Side-chain replacements in a nanobody designed against ribosomal protein uL18

Target, from the bacterial large ribosomal subunit protein uL18: MPSQKVQAKNRRHQRSIGRMHGTVDKPRLVIYRSNTAMYAQLIDDNTGKALAAASDMKMKSGTKMEKAKNVGTDLAKKALEAKITTCVFDRNGLKYHGRVKAVAEGAREGGLKF

Starting binder, a nanobody: EVQLVESGGGLVKPGGSLRLSCAASYFTVDTNVMAWFRQAPGKEREFVSAILVGGFTPYADSVKGRFTISRDNAKNSLYLQMNSLRAEDTAVYYCAADFGGDKGDSPSSYDVWGQGTLVTVSS

Folding the sequences together gives this model.
Amino acid sequence: MPSQKVQAKNRRHQRSIGRMHGTVDKPRLVIYRSNTAMYAQLIDDNTGKALAAASDMKMKSGTKMEKAKNVGTDLAKKALEAKITTCVFDRNGLKYHGRVKAVAEGAREGGLKF
Amino acid sequence: EVQLVESGGGLVKPGGSLRLSCAASYFTVDTNVMAWFRQAPGKEREFVSAILVGGFTPYADSVKGRFTISRDNAKNSLYLQMNSLRAEDTAVYYCAADFGGDKGDSPSSYDVWGQGTLVTVSS
């Protein structure tokens, strides 16, 4: 049974989606993390599809922080190959530190502007 | 109020297949991280699979190649196709949603849960 806290979080998320909208020319950078992997996507919200994506699932070596930074640089490489140079970073609901910060910094170092 | 309702559980023989469904209300499946978890008797709830907003689908190692997560935005529903079922797949399966998009494989990351549907794999 969802609590008031859960329903409030849903409403905040819905408002964030309405304010932060990715397009083909300036997609929305979203970072997902799990216990086992980091994922990053550039999403075109008009179609709901990822224009570029990267993860550390196949990276065999390195610390979690090093892998996270490499996810960011890999995402940026794929974006530039697809002619995407800018994005909007979706920070709503995420703390900007640790592995999330590392992905974002890797993406900037790789050439994405945001 | 936000709600998830699972269906499709049942009894199936080893090697068989089963498809689980999860209907979402008051939020959309394509704008949130959606996941399946399972809990065998006496064990902790464990990650099975997720589908991220952009369509990326992580799987637990124990189900890779056998299970497929998908969603149907028109029906606002999440699915789990389970093939080559084994006795160790016996569990209550739960549908879950994470409104923040923060974490994918921990039960504590998910905001809303269904009531569960029982899958029994037995001779």

The site spans a target helix bearing Lys9, Asn10 and His13, a sheet bearing Tyr32, Tyr39 and Gln41, and a polar edge from Arg33 to Thr36. The binder meets it mainly through its loops CDR1, CDR2 and CDR3. Numbering is sequential along each chain, not by an antibody scheme.

All structures and binding effects here are computed, not measured. Each candidate makes replacements in the parent, the best binder so far, and is compared with it.

What happens with alanine in place of Val53, a CDR2 residue resting against target Ile43?

Result: The candidate ranks worse, and its position on the target is uncertain. Alanine is probably too short to keep the hydrophobic contact.

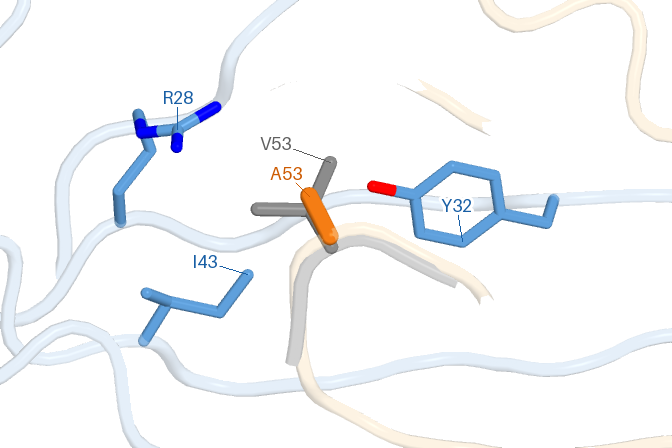
Alanine (orange) in place of Val53 (gray), laid onto the parent's pose, with target Arg28, Tyr32 and Ile43 (blue). Each close-up shows one of several predicted models, with close polar atoms joined by dashes; the text counts only contacts that most of the models share.

What about methionine in place of Phe56, which lies against target Tyr39 and Ser55 from CDR2?

Result: Predicted binding is improved, and this becomes the parent. Met56 keeps target Tyr39 and trades Ser55 for Gln41 and Ala53, while binder Val2 leaves target Asn10. A flexible chain may follow the sheet more closely than a ring.

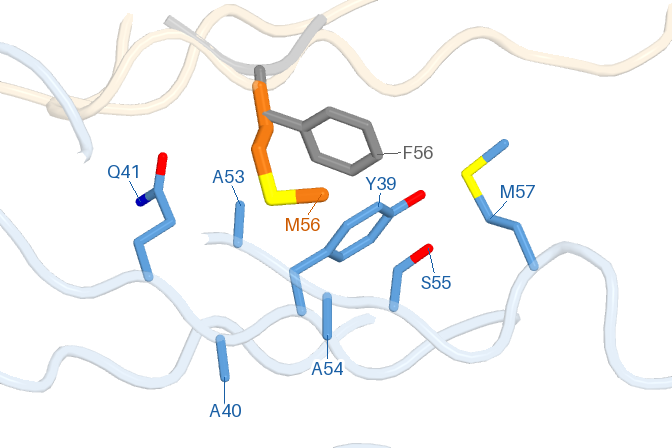
Methionine in place of Phe56, with target Tyr39, Gln41, Ala53 and Ser55.

Asp102 in CDR3 forms a salt bridge with target Arg33 and touches Leu94. How does methionine in its place fare?

Result: A large predicted loss, with no reliable pose. A neutral side chain cannot supply the charge pairing, which is the likely cost.

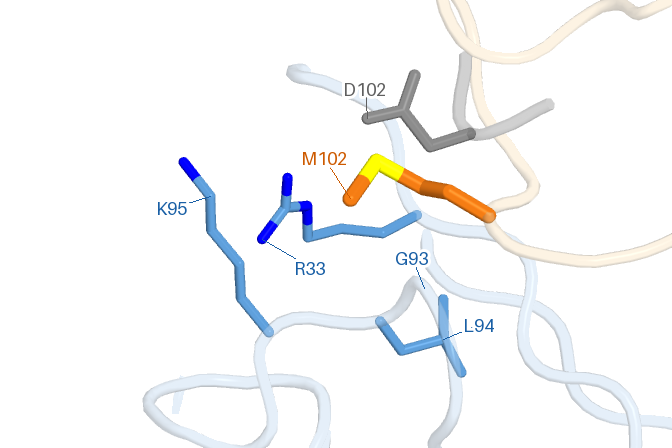
Methionine in place of Asp102, with target Arg33 and Leu94.

Pro58 in CDR2 touches target Tyr39, and the backbone of Gly104 in CDR3 hydrogen-bonds to target Tyr32 and Arg33. What follows from phenylalanine in place of Pro58 together with isoleucine in place of Gly104?

Result: Predicted binding is about unchanged, so the parent stays. Phe58 adds target Met57, and Ile104 lies against target Tyr32 and Ser34, keeping the Arg33 bond. The binder shifts, and CDR1 gains hydrogen bonds to target Asn10 but loses those to His13. Gains and losses may cancel.

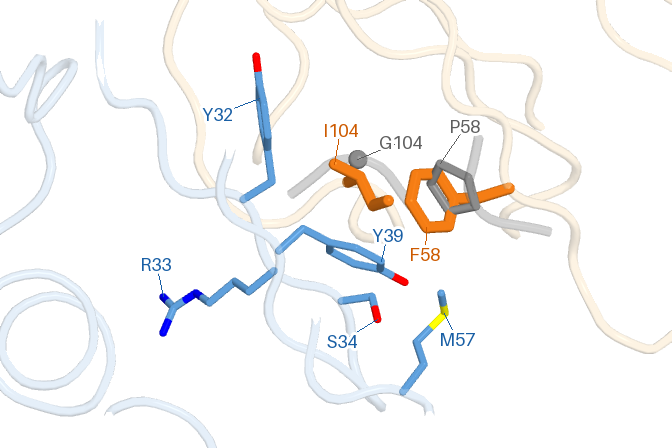
Phenylalanine in place of Pro58 and isoleucine in place of Gly104, with target Tyr32, Ser34, Tyr39 and Met57.

Phe27 in CDR1 only grazes target Asn10. What does serine in its place do?

Result: Predicted binding is reduced, and no dependable pose emerges. So faint a contact does not explain the loss; the ring may help shape the loop.

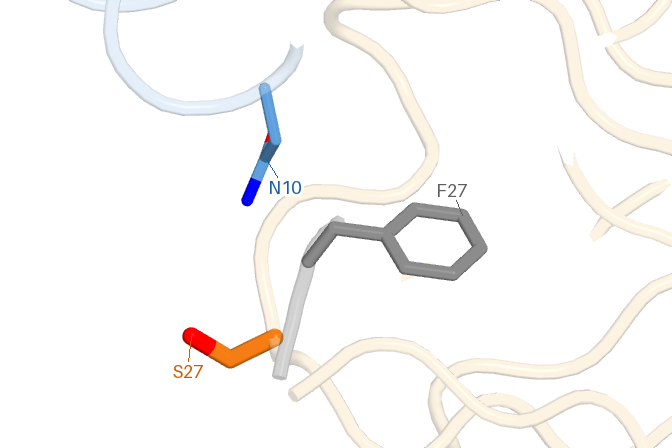
Serine in place of Phe27, laid onto the parent's pose, with target Asn10.

And tryptophan in place of the same Phe27, beside target Asn10?

Result: This ranks far worse, again without a clear placement. With both smaller and larger residues disfavored, phenylalanine may fit a particular space within the binder.

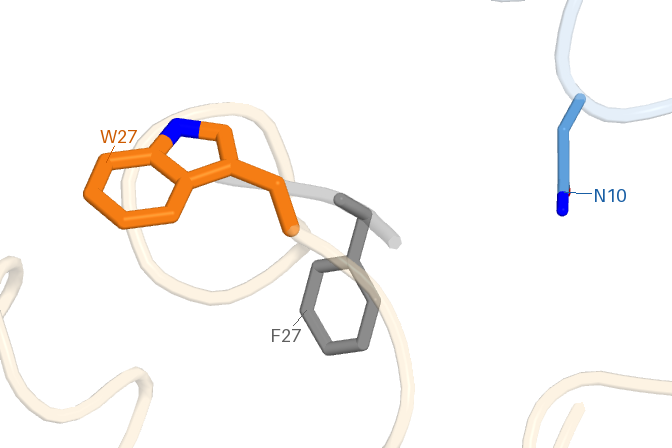
Tryptophan in place of Phe27, with target Asn10.

How does tyrosine fare in place of Met56, which spans target Tyr39, Gln41 and Ala53?

Result: A predicted loss. Tyr56 keeps only target Tyr39, and binder Gly104 loses its bond to target Tyr32. Like phenylalanine, tyrosine seems too rigid to settle where methionine does.

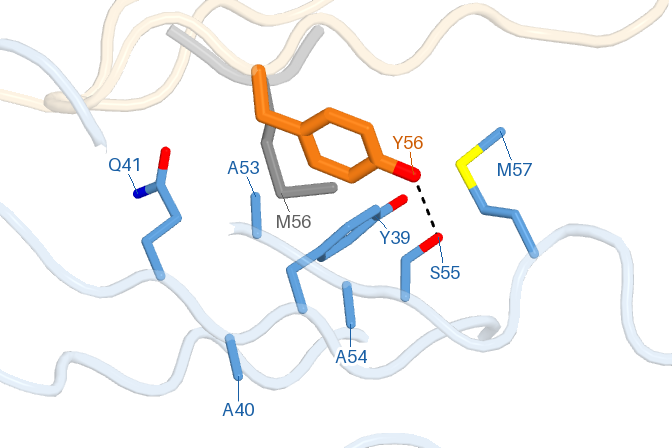
Tyrosine in place of Met56, with target Tyr39, Gln41 and Ala53.

The backbone of Gly54 in CDR2 hydrogen-bonds to target Gln41. What comes of tyrosine in its place?

Result: The candidate ranks worse and cannot be placed with confidence. The loop may need glycine's backbone freedom, or lack room for a ring so near the sheet.

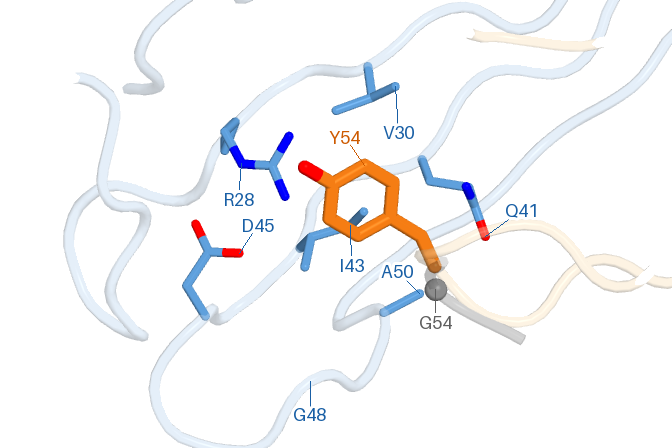
Tyrosine in place of Gly54, laid onto the parent's pose, with target Gln41, Ile43 and Ala50.

What about isoleucine in place of Leu52, the CDR2 residue set against target Tyr32, Tyr39 and Gln41?

Result: Predicted binding is greatly reduced, and the pose is uncertain. The two residues are equal in size, so shape probably matters: isoleucine branches closer to the backbone.

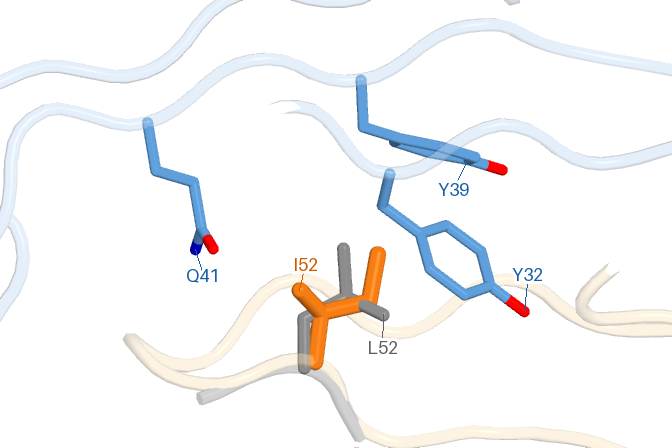
Isoleucine in place of Leu52, with target Tyr32, Tyr39 and Gln41.

Phe99 in CDR3 lies among target Val6, Lys9, Asn10 and His13, its backbone bonded to His13. What happens with threonine in place of Phe99 plus histidine in place of Gly54, the partner of target Gln41?

Result: The pair ranks far worse, with no trustworthy pose. Lost packing on the helix, crowding at the sheet, or both could be responsible.

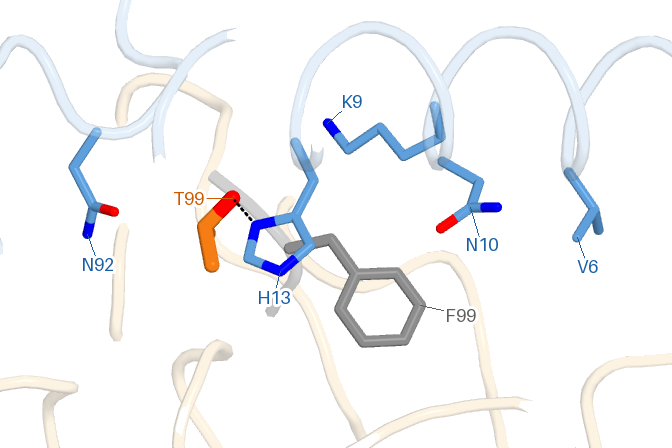
Threonine in place of Phe99, with target Val6, Lys9, Asn10 and His13.

Asp30 in CDR1 has no consistent contact with the target. What does arginine in its place bring?

Result: A large predicted gain, and a new parent. Arg30 brushes target Asp45, Thr47 and Gly48, while binder Thr31 and Val53 lose contacts with target His13 and Ile43, respectively. These contacts hardly explain the gain, but exchanging a negative charge for a positive one near target Asp45 plausibly helps.

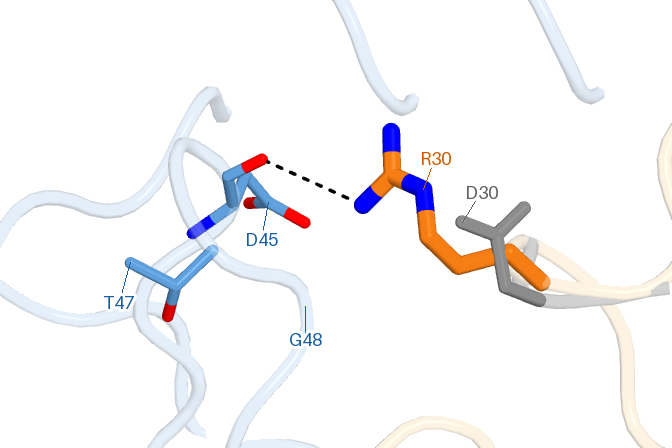
Arginine in place of Asp30, with target Asp45, Thr47 and Gly48.

What about tyrosine in place of Phe99, amid target Val6, Lys9, Asn10 and His13?

Result: Predicted binding is sharply reduced, with no settled pose. The added hydroxyl may find neither room nor a bonding partner against the helix.

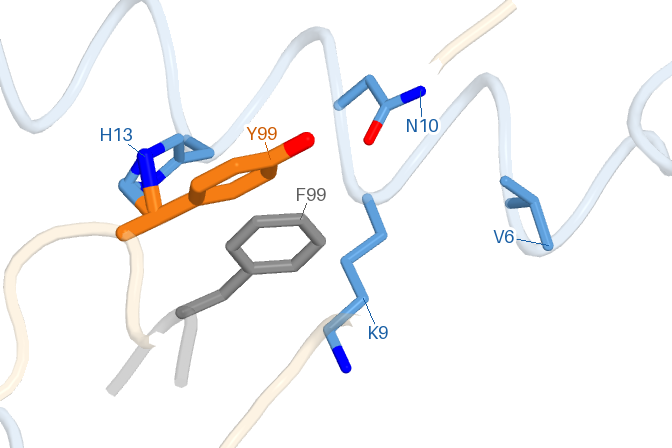
Tyrosine in place of Phe99, with target Val6, Lys9, Asn10 and His13.

Lys103 in CDR3 hydrogen-bonds to target Asn35. How does glutamine in its place compare?

Result: It ranks worse. Gln103 rests on target Ser34 instead, and binder Thr31 regains target His13 and Ile17. The lost hydrogen bond may contribute, though the contacts give no clear explanation.

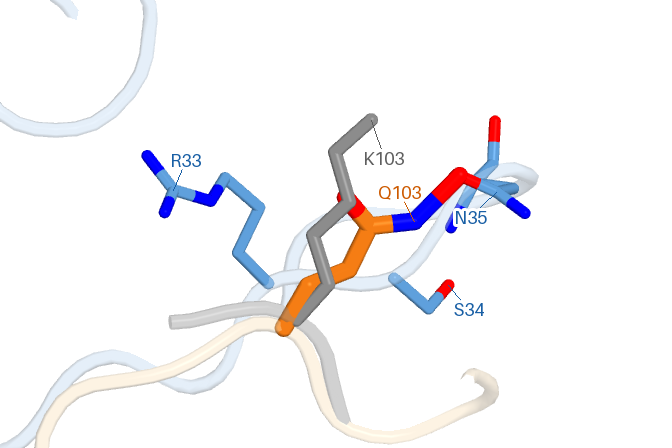
Glutamine in place of Lys103, with target Arg33, Ser34 and Asn35.

Binder Pro58 now touches target Tyr32 and Tyr39. What does phenylalanine in its place do alone?

Result: A large predicted loss. Phe58 touches both tyrosines and CDR1 even gains contacts, so the contacts do not account for it. Proline's constrained backbone may help hold this end of CDR2 in shape.

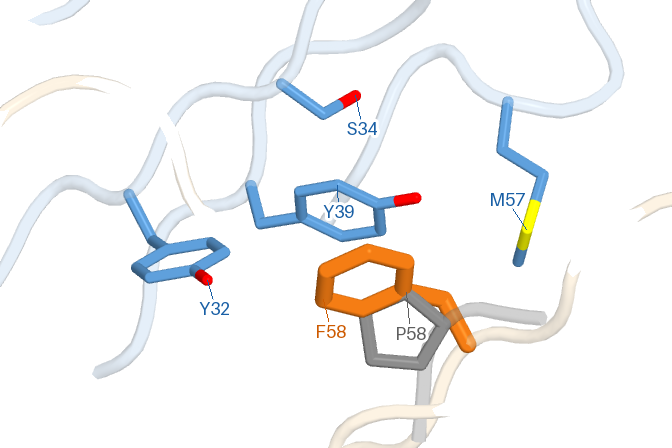
Phenylalanine in place of Pro58, with target Tyr32, Tyr39 and Met57.

Binder Lys103 bonds to target Asn35, and the neighboring Gly104 backbone to target Tyr32 and Arg33. What follows from aspartate in place of Lys103 with valine in place of Gly104?

Result: The candidate ranks better and becomes the parent. Asp103 touches target Arg33 and Ser34, forming a salt bridge with the arginine. Val104 keeps the backbone bond to target Arg33 and nestles against Tyr32 and Ser34. Among other shifts, binder Val53 gains target Tyr32 and Ile43, while binder Leu52 leaves target Gln41. This candidate alone cannot separate the two replacements.

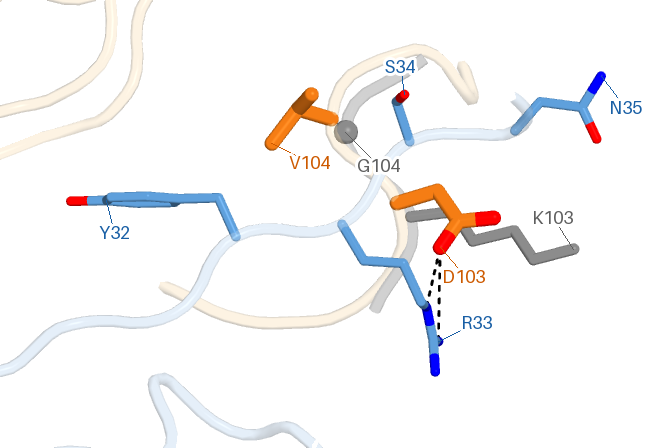
Aspartate in place of Lys103 and valine in place of Gly104, with target Tyr32, Arg33, Ser34 and Asn35.

What if lysine returns in place of Asp103, which pairs with target Arg33 and touches Ser34?

Result: Predicted binding is essentially unchanged, and the parent keeps aspartate. Lys103 bonds to target Asn35 again, and binder Phe99 loses its backbone bond to target His13. The two residues seem to offer comparable polar contacts, which points to Val104 as the main source of the preceding gain.

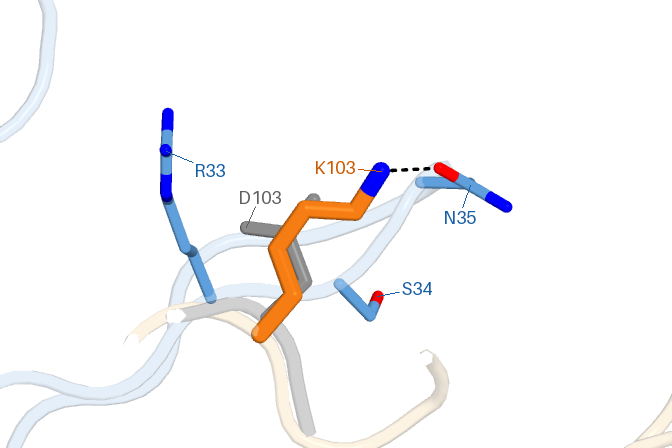
Lysine in place of Asp103, with target Arg33, Ser34 and Asn35.

How does threonine fare in place of Leu52, which now contacts target Tyr32 and Tyr39?

Result: It ranks far worse. Thr52 keeps target Tyr32 and hydrogen-bonds to Gln41 but loses Tyr39, and the backbones of binder Gly55 and Met56 release target Gln41. The new bond apparently cannot repay these losses.

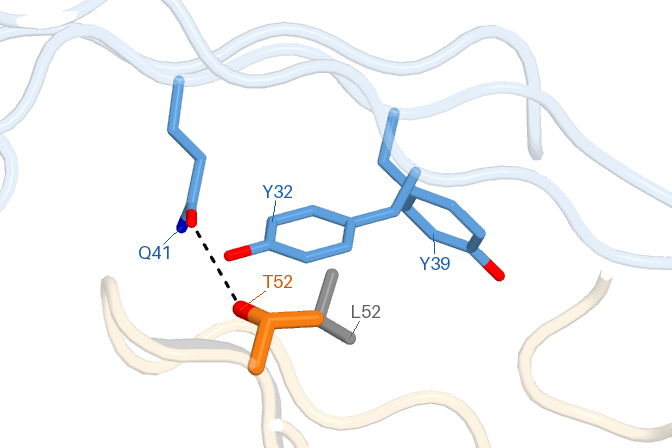
Threonine in place of Leu52, with target Tyr32, Tyr39 and Gln41.

Asp111 in CDR3 lies against target Lys9 and forms a salt bridge with it. What about tryptophan in its place?

Result: Predicted binding is greatly reduced. Trp111 still touches the lysine, but the salt bridge goes, as do binder contacts with target Val6, Gln7 and His13. Lost charge and added bulk probably loosen the hold on the helix.

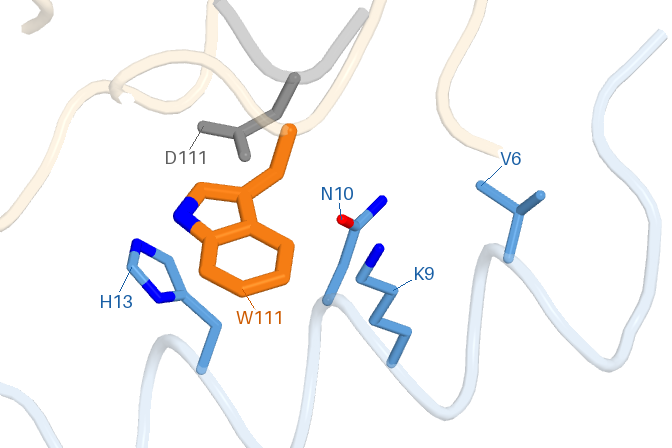
Tryptophan in place of Asp111, with target Val6, Lys9 and His13.

What does valine do in place of Leu52, against target Tyr32 and Tyr39?

Result: A large predicted loss. Val52 reaches only target Tyr32, binder Gly55 and Met56 lose their bonds to target Gln41, and binder Asp102 loses its salt bridge. Valine, threonine and isoleucine all branch next to the backbone, suggesting that leucine's more distant fork is what spans both tyrosines.

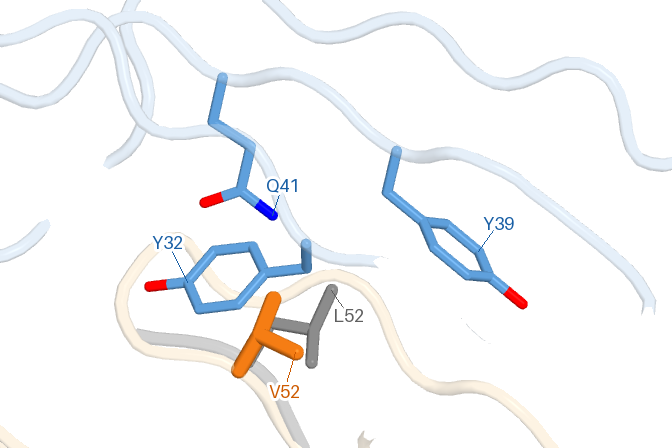
Valine in place of Leu52, with target Tyr32, Tyr39 and Gln41.

The best design overall has arginine in place of Asp30, methionine in place of Phe56, aspartate in place of Lys103 and valine in place of Gly104. It ranks far better than the start, and its interface is predicted with confidence.

Its sequence: EVQLVESGGGLVKPGGSLRLSCAASYFTVRTNVMAWFRQAPGKEREFVSAILVGGMTPYADSVKGRFTISRDNAKNSLYLQMNSLRAEDTAVYYCAADFGGDDVDSPSSYDVWGQGTLVTVSS

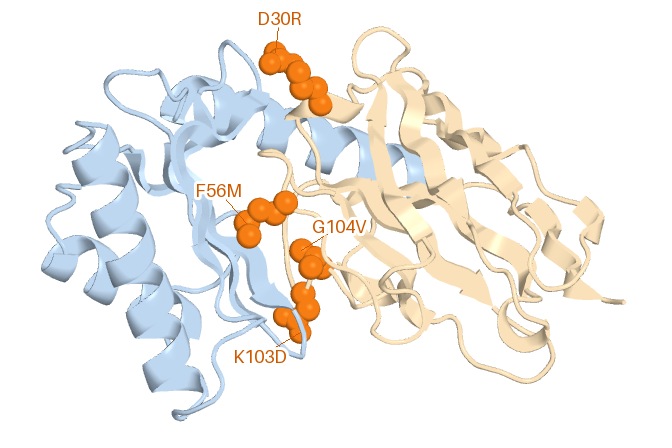
The whole final complex, with the target pale blue, the binder pale orange and side chains that differ from the start as orange spheres.

What, then, does this target want from a binder? Against the target sheet, the predictions favor nonpolar CDR2 side chains of particular shapes: leucine at 52 across Tyr32 and Tyr39, valine at 53, flexible methionine at 56 and proline at 58. Glycine at 54 leaves the backbone close enough to bond with target Gln41. Against the helix, they favor phenylalanine at 99 and aspartate at 111, the latter paired with target Lys9.

At the polar edge, they favor aspartate at 102 for target Arg33, valine at 104 against target Tyr32 and Ser34, and either aspartate or lysine at 103. In CDR1 they favor phenylalanine at 27 and arginine at 30, which in the final model hydrogen-bonds to the backbone of target Asp45.

The predictions disfavor branching next to the backbone at binder position 52, aromatic rings at 54, 56 or 58, a hydroxyl on the ring at 99, and hydrophobic residues in place of the salt-bridging Asp102 and Asp111.